Student: What is the target, and how does the starting design sit on it?

Tutor: It is a CdiI immunity protein domain-containing protein from Chloroflexota, possibly just one domain, and the binder is a nanobody. Every structure and binding outcome here is a prediction, with no measured affinity behind it.

Student: These are the sequences, numbered sequentially along each chain rather than by an antibody scheme.

Target: MSDERLRKQIADFFVRTGHAHHQAFLETDGADPDWPLWYADYMREELAKLLNAEFTRSELTYLLVRLDKERAFNAPGSYWPDYYAKQLLNWYL

Starting design: EVQLQASGGGLVQAGGSLRLSCAASGRTISHYTMAWFRQAPGKEREFVTAINGNGSITSYTDSVKGRFTISRDNAKNTVYLEMNSLKPEDTAVYYCATRWAYPPGLSYSERDYDYWGQGTQVTVSS

Tutor: The binder's CDR3 makes most of the contacts. Its Trp100, Tyr102, Pro103 and Pro104 lie against helices carrying the target's His21, His22, Trp35, Tyr39, Asp68, Trp80 and Tyr84. Further along, binder Tyr108 to Asp112 follow the target loop from Pro76 to Tyr79, and binder Arg111 forms a salt bridge with target Asp82. CDR1 touches the target around His22 and Leu26 to Ala31.

Student: Taking this design as the parent, what does Y102R do?

Tutor: The modelled interface deteriorates sharply, and the mutant has no reliable pose. Binder Tyr102 rests against target His21, Asp32 and Trp35, hydrogen bonding to the Asp32 backbone and, through its own backbone, to Tyr39. A flexible, charged arginine is probably a poor partner for this largely aromatic patch.

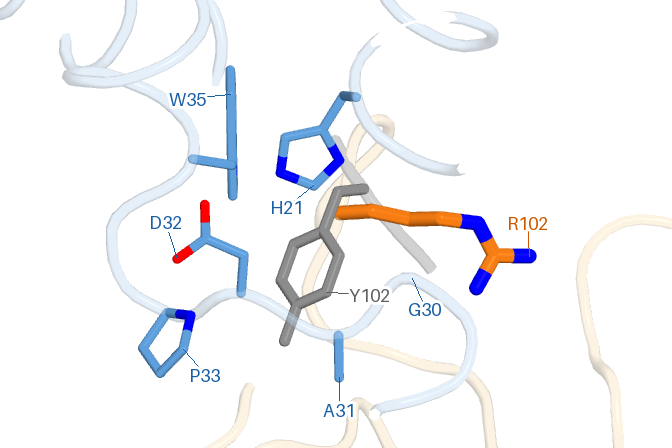
Y102R is shown near target His21, Asp32 and Trp35, with the old side chain gray, the new one orange and target residues blue. Throughout, dashed lines are the polar contacts of just the one model drawn; the text follows the consensus of the predictions, so the two can differ.

Student: What about Y32G+Y102D+G105R?

Tutor: It is predicted to be severely damaging, with no dependable placement. Glycine removes the binder Tyr32 side chain that meets target His22, aspartate brings charge to the aromatic patch, and Arg105 puts a positive charge near target Arg71. Any of these could be responsible.

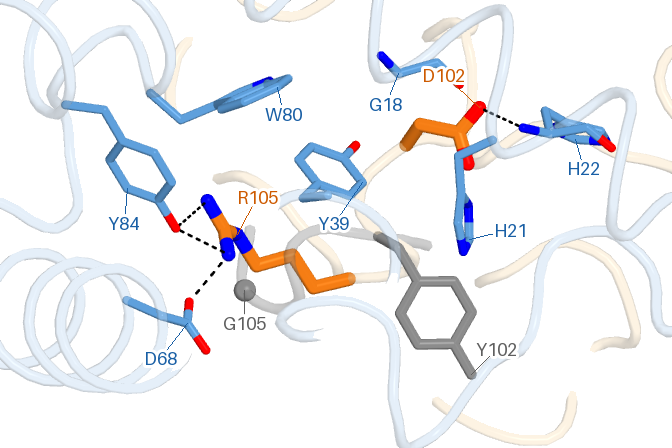
Y102D and G105R are shown with target His21, Tyr39, Asp68 and Trp80.

Student: And P103S+S107G+R111S?

Tutor: The predicted effect is strongly negative, and the pose becomes uncertain. Binder Pro103 nestles among target Trp35, Tyr39, Trp80 and Tyr84, where a polar serine offers less to pack against. Ser107 has little contact to lose, but replacing Arg111 removes the side chain that pairs with target Asp82. Their separate costs are unknown.

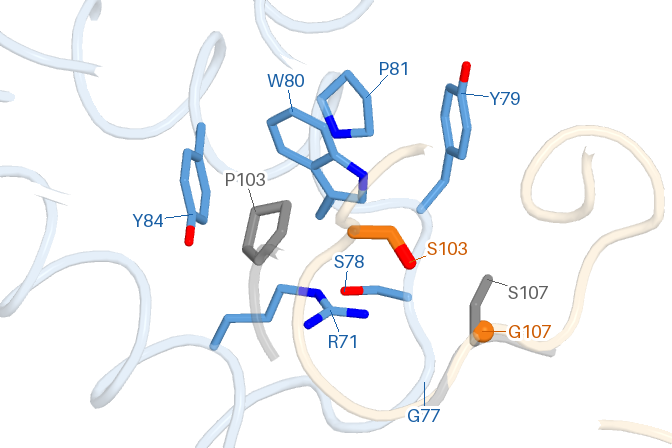
P103S and S107G are overlaid on the parent's pose near target Arg71, Trp80 and Tyr84.

Student: How does R27H+P103V fare?

Tutor: It is predicted to diminish binding greatly, leaving no trustworthy pose. Valine keeps binder position 103 nonpolar but lacks the ring that restrains the backbone. That may matter, although binder Arg27, which lies against target Leu26, changes too.

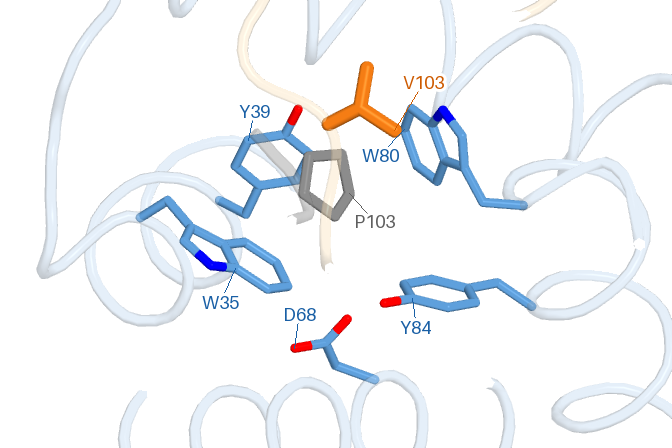
P103V is shown among target Trp35, Tyr39, Trp80 and Tyr84.

Student: What happens with P103F alone?

Tutor: A large loss is predicted, with no convincing docked arrangement. Here the change at binder position 103 is isolated. Phenylalanine might seem a natural partner for the target's aromatic rings, but the site appears to suit proline's compact shape, the bend it gives the loop, or both.

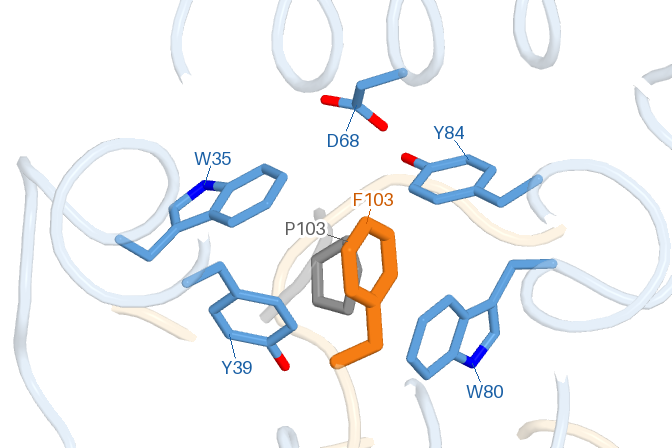
P103F is shown beside target Trp35, Tyr39, Trp80 and Tyr84.

Student: And G105F?

Tutor: The modelled interface deteriorates badly, and the binder's position is unresolved. Its Gly105 only grazes target Arg71, so lost contacts hardly explain this. There may be no room for a large side chain, or the turn may need backbone angles that glycine adopts easily.

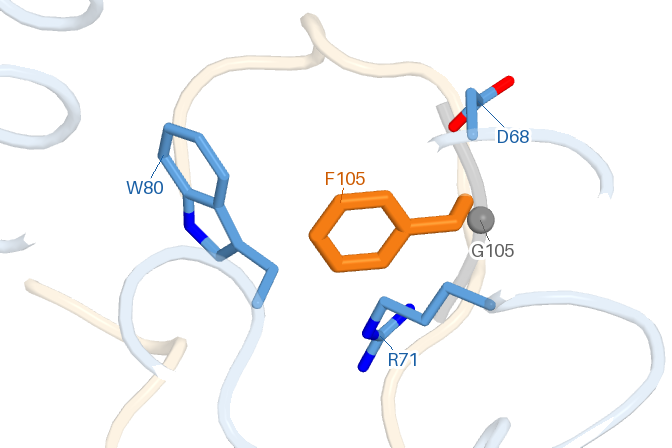
G105F is shown near target Asp68, Arg71 and Trp80.

Student: What does S107W do?

Tutor: Its predicted effect is negative. Binder Ser107 merely brushes the target, whereas tryptophan packs against target Arg71 and Trp80. However, binder Tyr102 and Pro103 lose their contacts with target Tyr39, and binder Leu106 loses its backbone hydrogen bond to Arg71. The bulky ring seems to gain local contact by shifting the rest of the loop.

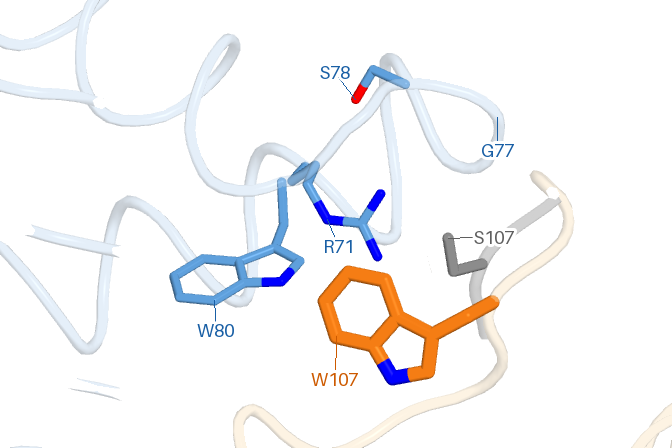
S107W is shown with target Arg71, Gly77, Ser78 and Trp80.

Student: How about S109D?

Tutor: This change is predicted to boost binding, so the mutant becomes the parent. Serine and aspartate both lie against target Tyr79, and the contacts do not explain the gain. One possibility is that the negative charge steadies the binder's loop near its own Arg111.

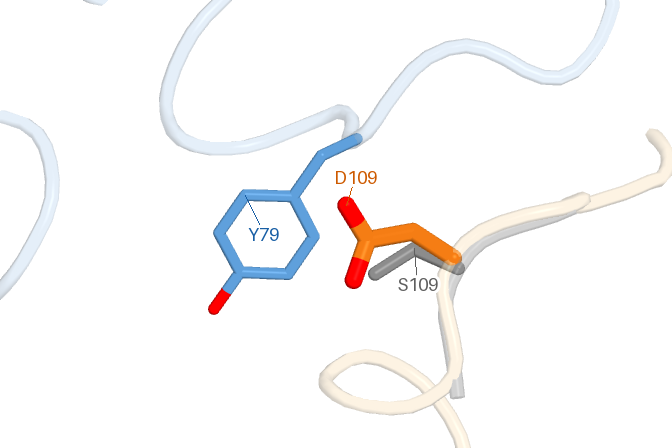
S109D is shown beside target Tyr79.

Student: With Asp109 in place, what does R27Y+Y102V+D114H do?

Tutor: The modelled interface improves, and all three changes are carried forward. Binder position 27 trades packing and a hydrogen bond at target Leu26 for packing on Asp29. Val102 keeps target His21 and Trp35 but gives up Ala31 and Asp32, and His114 only skims target His19, to which Asp114 hydrogen bonds in the parent.

Elsewhere, binder Trp100 gains contact with target Gly18 and His19. Binder Tyr32 swaps its hydrogen bond to target His22 for one to the target's Thr28 backbone, while binder His31 leaves target Gly30 and Ala31. No single change can take the credit, but position 102 evidently need not be aromatic.

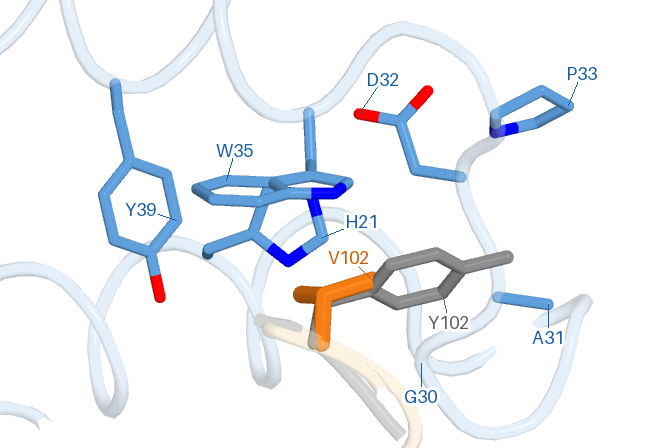
Y102V is shown with target His21, Ala31, Asp32 and Trp35.

Student: What is the outcome of V102G?

Tutor: It is predicted to be highly damaging, and no firm pose emerges. Glycine removes the binder's packing against target His21 and Trp35 and loosens the backbone. Taken with the tyrosine, valine and arginine results, this suggests a need for an uncharged side chain with some nonpolar bulk.

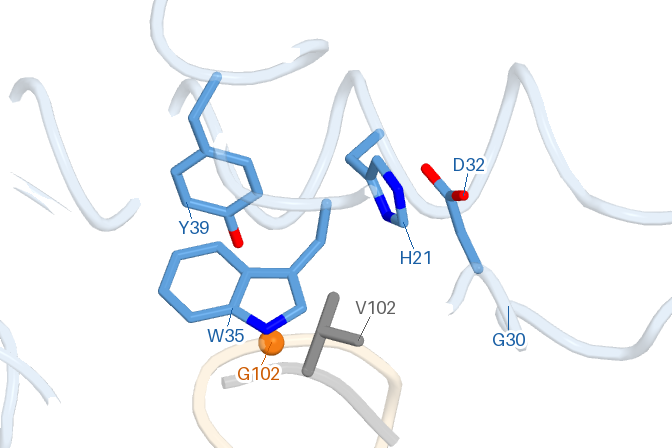
V102G is shown near target His21, Trp35 and Tyr39.

Student: And P103I+P104V+L106R?

Tutor: Predicted binding diminishes steeply, with the pose left in doubt. The binder loses both prolines, which share target Trp35, with Pro103 also touching Trp80 and Tyr84, and Pro104 touching Asp68. Binder Leu106 bonds to target Arg71 through its backbone, so arginine there could add repulsion. Staying hydrophobic at 103 and 104 is not enough in this combination.

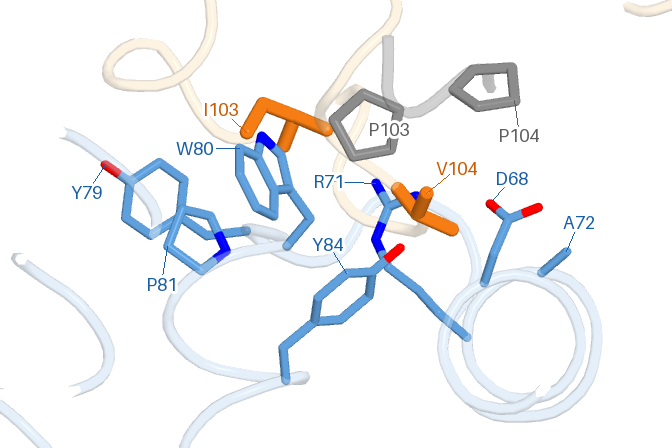
P103I and P104V are overlaid on the parent's pose near target Asp68, Trp80 and Tyr84.

Student: What about L106S+R111K?

Tutor: The predicted effect is heavily negative, and the binder has no credible placement. In principle, serine could keep the backbone bond to target Arg71, and lysine the salt bridge to Asp82. Perhaps leucine supports the loop's shape, or arginine's flat end group fits better against target Tyr79 and Asp82. This mutant cannot distinguish the two.

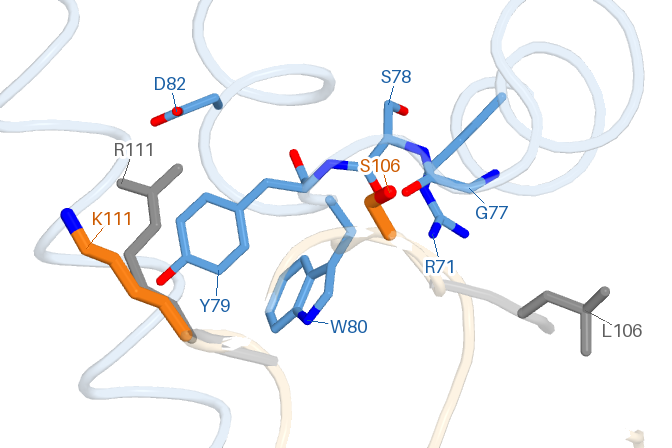
L106S and R111K are overlaid on the parent's pose with target Arg71, Tyr79 and Asp82.

Student: How does Y32L+W100Y turn out?

Tutor: The pair is predicted to be advantageous, giving a new parent. Binder Tyr100 keeps tryptophan's packing on target Gly18, His19 and His22, but hydrogen bonds to His19 instead of His22. Binder Leu32 scarcely reaches target Asp29 and lacks tyrosine's bonds to the target's Thr28 and Asp29 backbone.

Meanwhile, binder Tyr27 and Tyr115 gain packing on target His22, and binder Ala101 moves from target Ala31 to Gly30. The smaller side chains may let their neighbours settle closer, though neither change is tested alone.

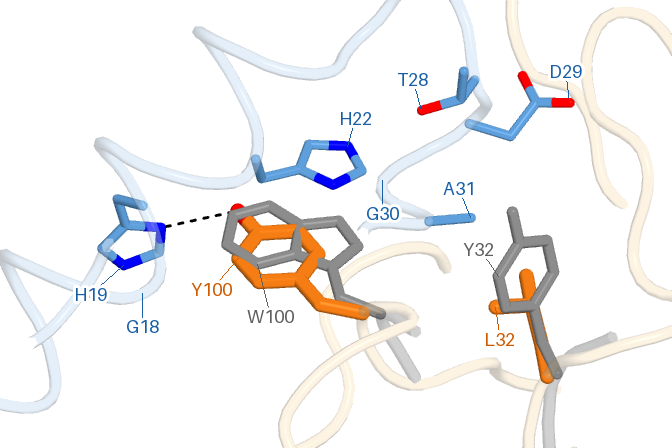
Y32L and W100Y are shown with target Gly18, His19, His22 and Asp29.

Student: From that parent, what does S107E+D109G do?

Tutor: The modelled interface deteriorates drastically, with no well-defined pose. Glutamate adds bulk and charge where binder Ser107 lightly touches target Arg71, Gly77 and Ser78, while glycine removes the Asp109 side chain from target Tyr79. Any attraction to Arg71 apparently fails to compensate.

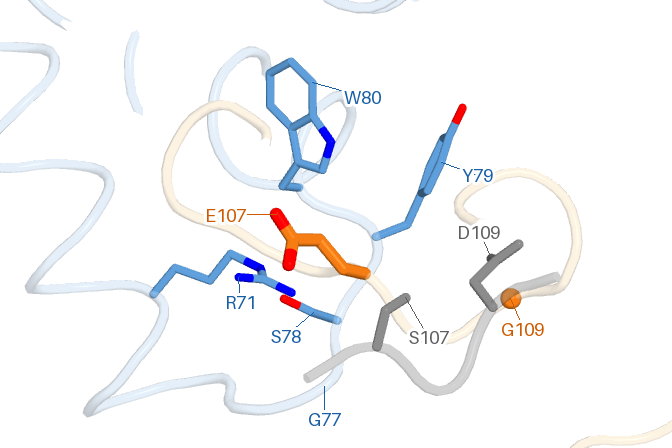
S107E and D109G are overlaid on the parent's pose near target Arg71, Ser78 and Tyr79.

Student: And V102T+P103R?

Tutor: It is predicted to be very damaging, and the docking is unreliable. Threonine resembles binder Val102 in shape but brings a hydroxyl toward target His21 and Trp35. Arginine puts a long, charged chain where proline meets target Trp35, Trp80 and Tyr84. Given P103F, I suspect the proline's loss, so threonine's own effect remains open.

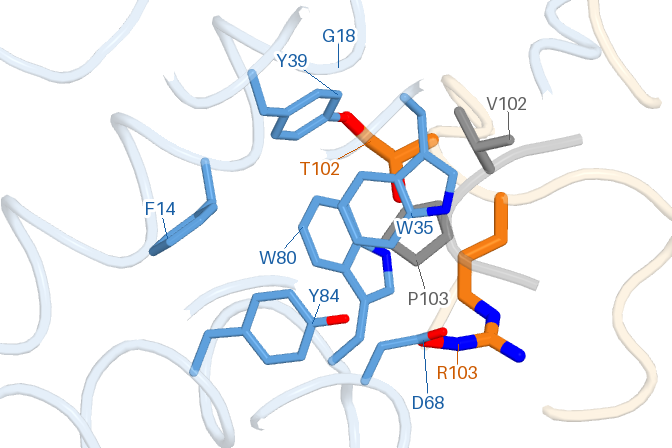
V102T and P103R are shown with target Trp35, Tyr39, Trp80 and Tyr84.

Student: What does Y100S+P103L do?

Tutor: This mutant is predicted to diminish binding substantially, and its pose cannot be trusted. Serine is probably too short to span target Gly18, His19 and His22 as binder Tyr100 does. Leucine also replaces the proline in the aromatic cluster, so the two costs are entangled.

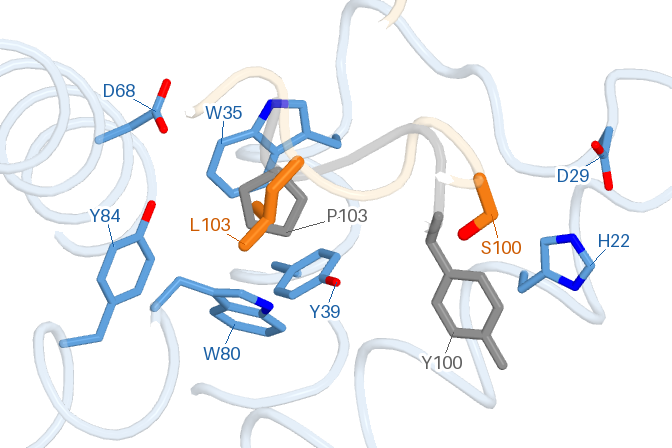
Y100S and P103L are shown with target His22, Trp35, Trp80 and Tyr84.

Student: How about D109R?

Tutor: The predicted effect is sharply negative, with no settled pose. Binder Asp109 lies against target Tyr79, and although target Asp82 is nearby, arginine brings no apparent benefit. Aspartate ranks above serine here and arginine far below aspartate, which could reflect repulsion from the binder's own Arg111, or simply excess length.

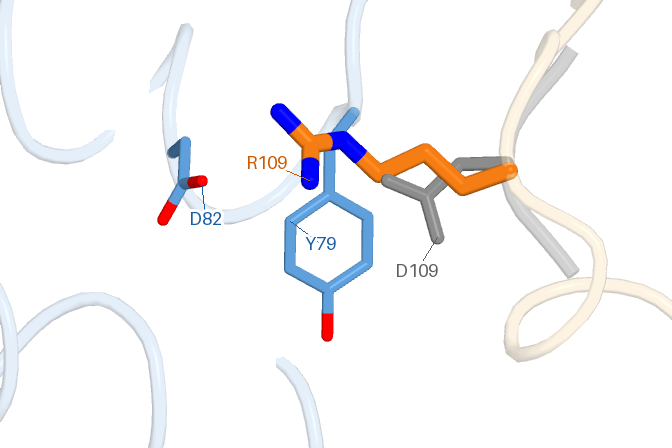
D109R is shown beside target Tyr79 and Asp82.

Student: And Y27F+R111G?

Tutor: The modelled interface deteriorates greatly, leaving the binder's placement unclear. Phenylalanine keeps the ring with which binder Tyr27 meets target His22 and Asp29, but lacks the hydroxyl that can bond to the Asp29 backbone. Glycine strips away Arg111's packing on target Tyr79 and its salt bridge to Asp82. That looks the larger loss, but neither is isolated.

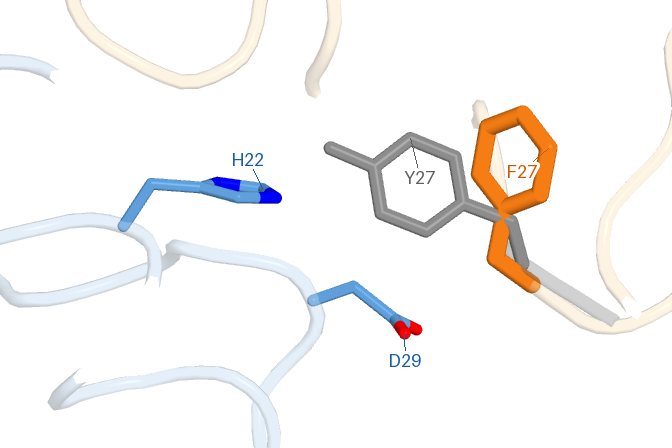
Y27F is overlaid on the parent's pose near target His22 and Asp29.

Student: Which design is best overall?

Tutor: The one carrying R27Y+Y32L+W100Y+Y102V+S109D+D114H. Its predicted binding is far better than the starting design's, and its interface is modelled with confidence.

Final design: EVQLQASGGGLVQAGGSLRLSCAASGYTISHLTMAWFRQAPGKEREFVTAINGNGSITSYTDSVKGRFTISRDNAKNTVYLEMNSLKPEDTAVYYCATRYAVPPGLSYDERDYHYWGQGTQVTVSS

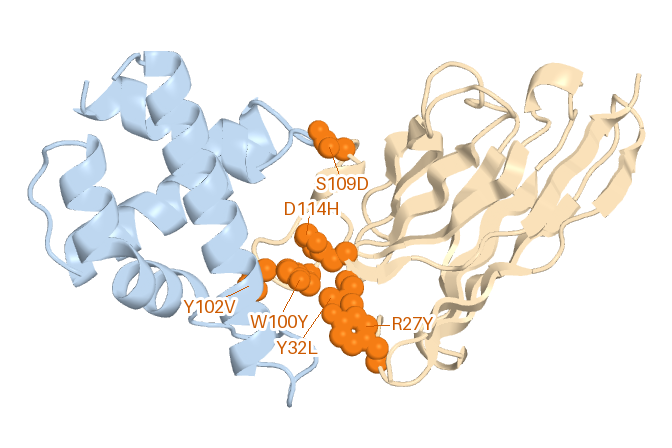
The whole final complex is shown with the target pale blue, the binder pale orange and side chains that differ from the start as orange spheres.

Student: So what does this target want from a binder?

Tutor: The predictions favor a compact CDR3 turn against the target's Trp35, Trp80 and Tyr84, with binder Pro103 at its centre, followed by Pro104 and Gly105. Beside it, they favor an uncharged packing residue such as Val102 against target His21 and Trp35, and an aromatic such as Tyr100 against His19 and His22. Binder Tyr27 and Tyr115 add packing on that same His22.

Along the target's Pro76 to Tyr79 loop, the favored binder has a small Ser107, Tyr108 paired with the target's Gly77 backbone, and Asp109 on Tyr79. Its Arg111 reaches target Asp82, Asp112 bonds to Trp80, and the Leu106 backbone holds Arg71. The case for Pro104, Leu106 and Arg111 rests on contacts and combined changes only.

The predictions argue against replacing Pro103, putting arginine or glycine at 102, adding bulk at 105 or 107, and placing arginine at 109.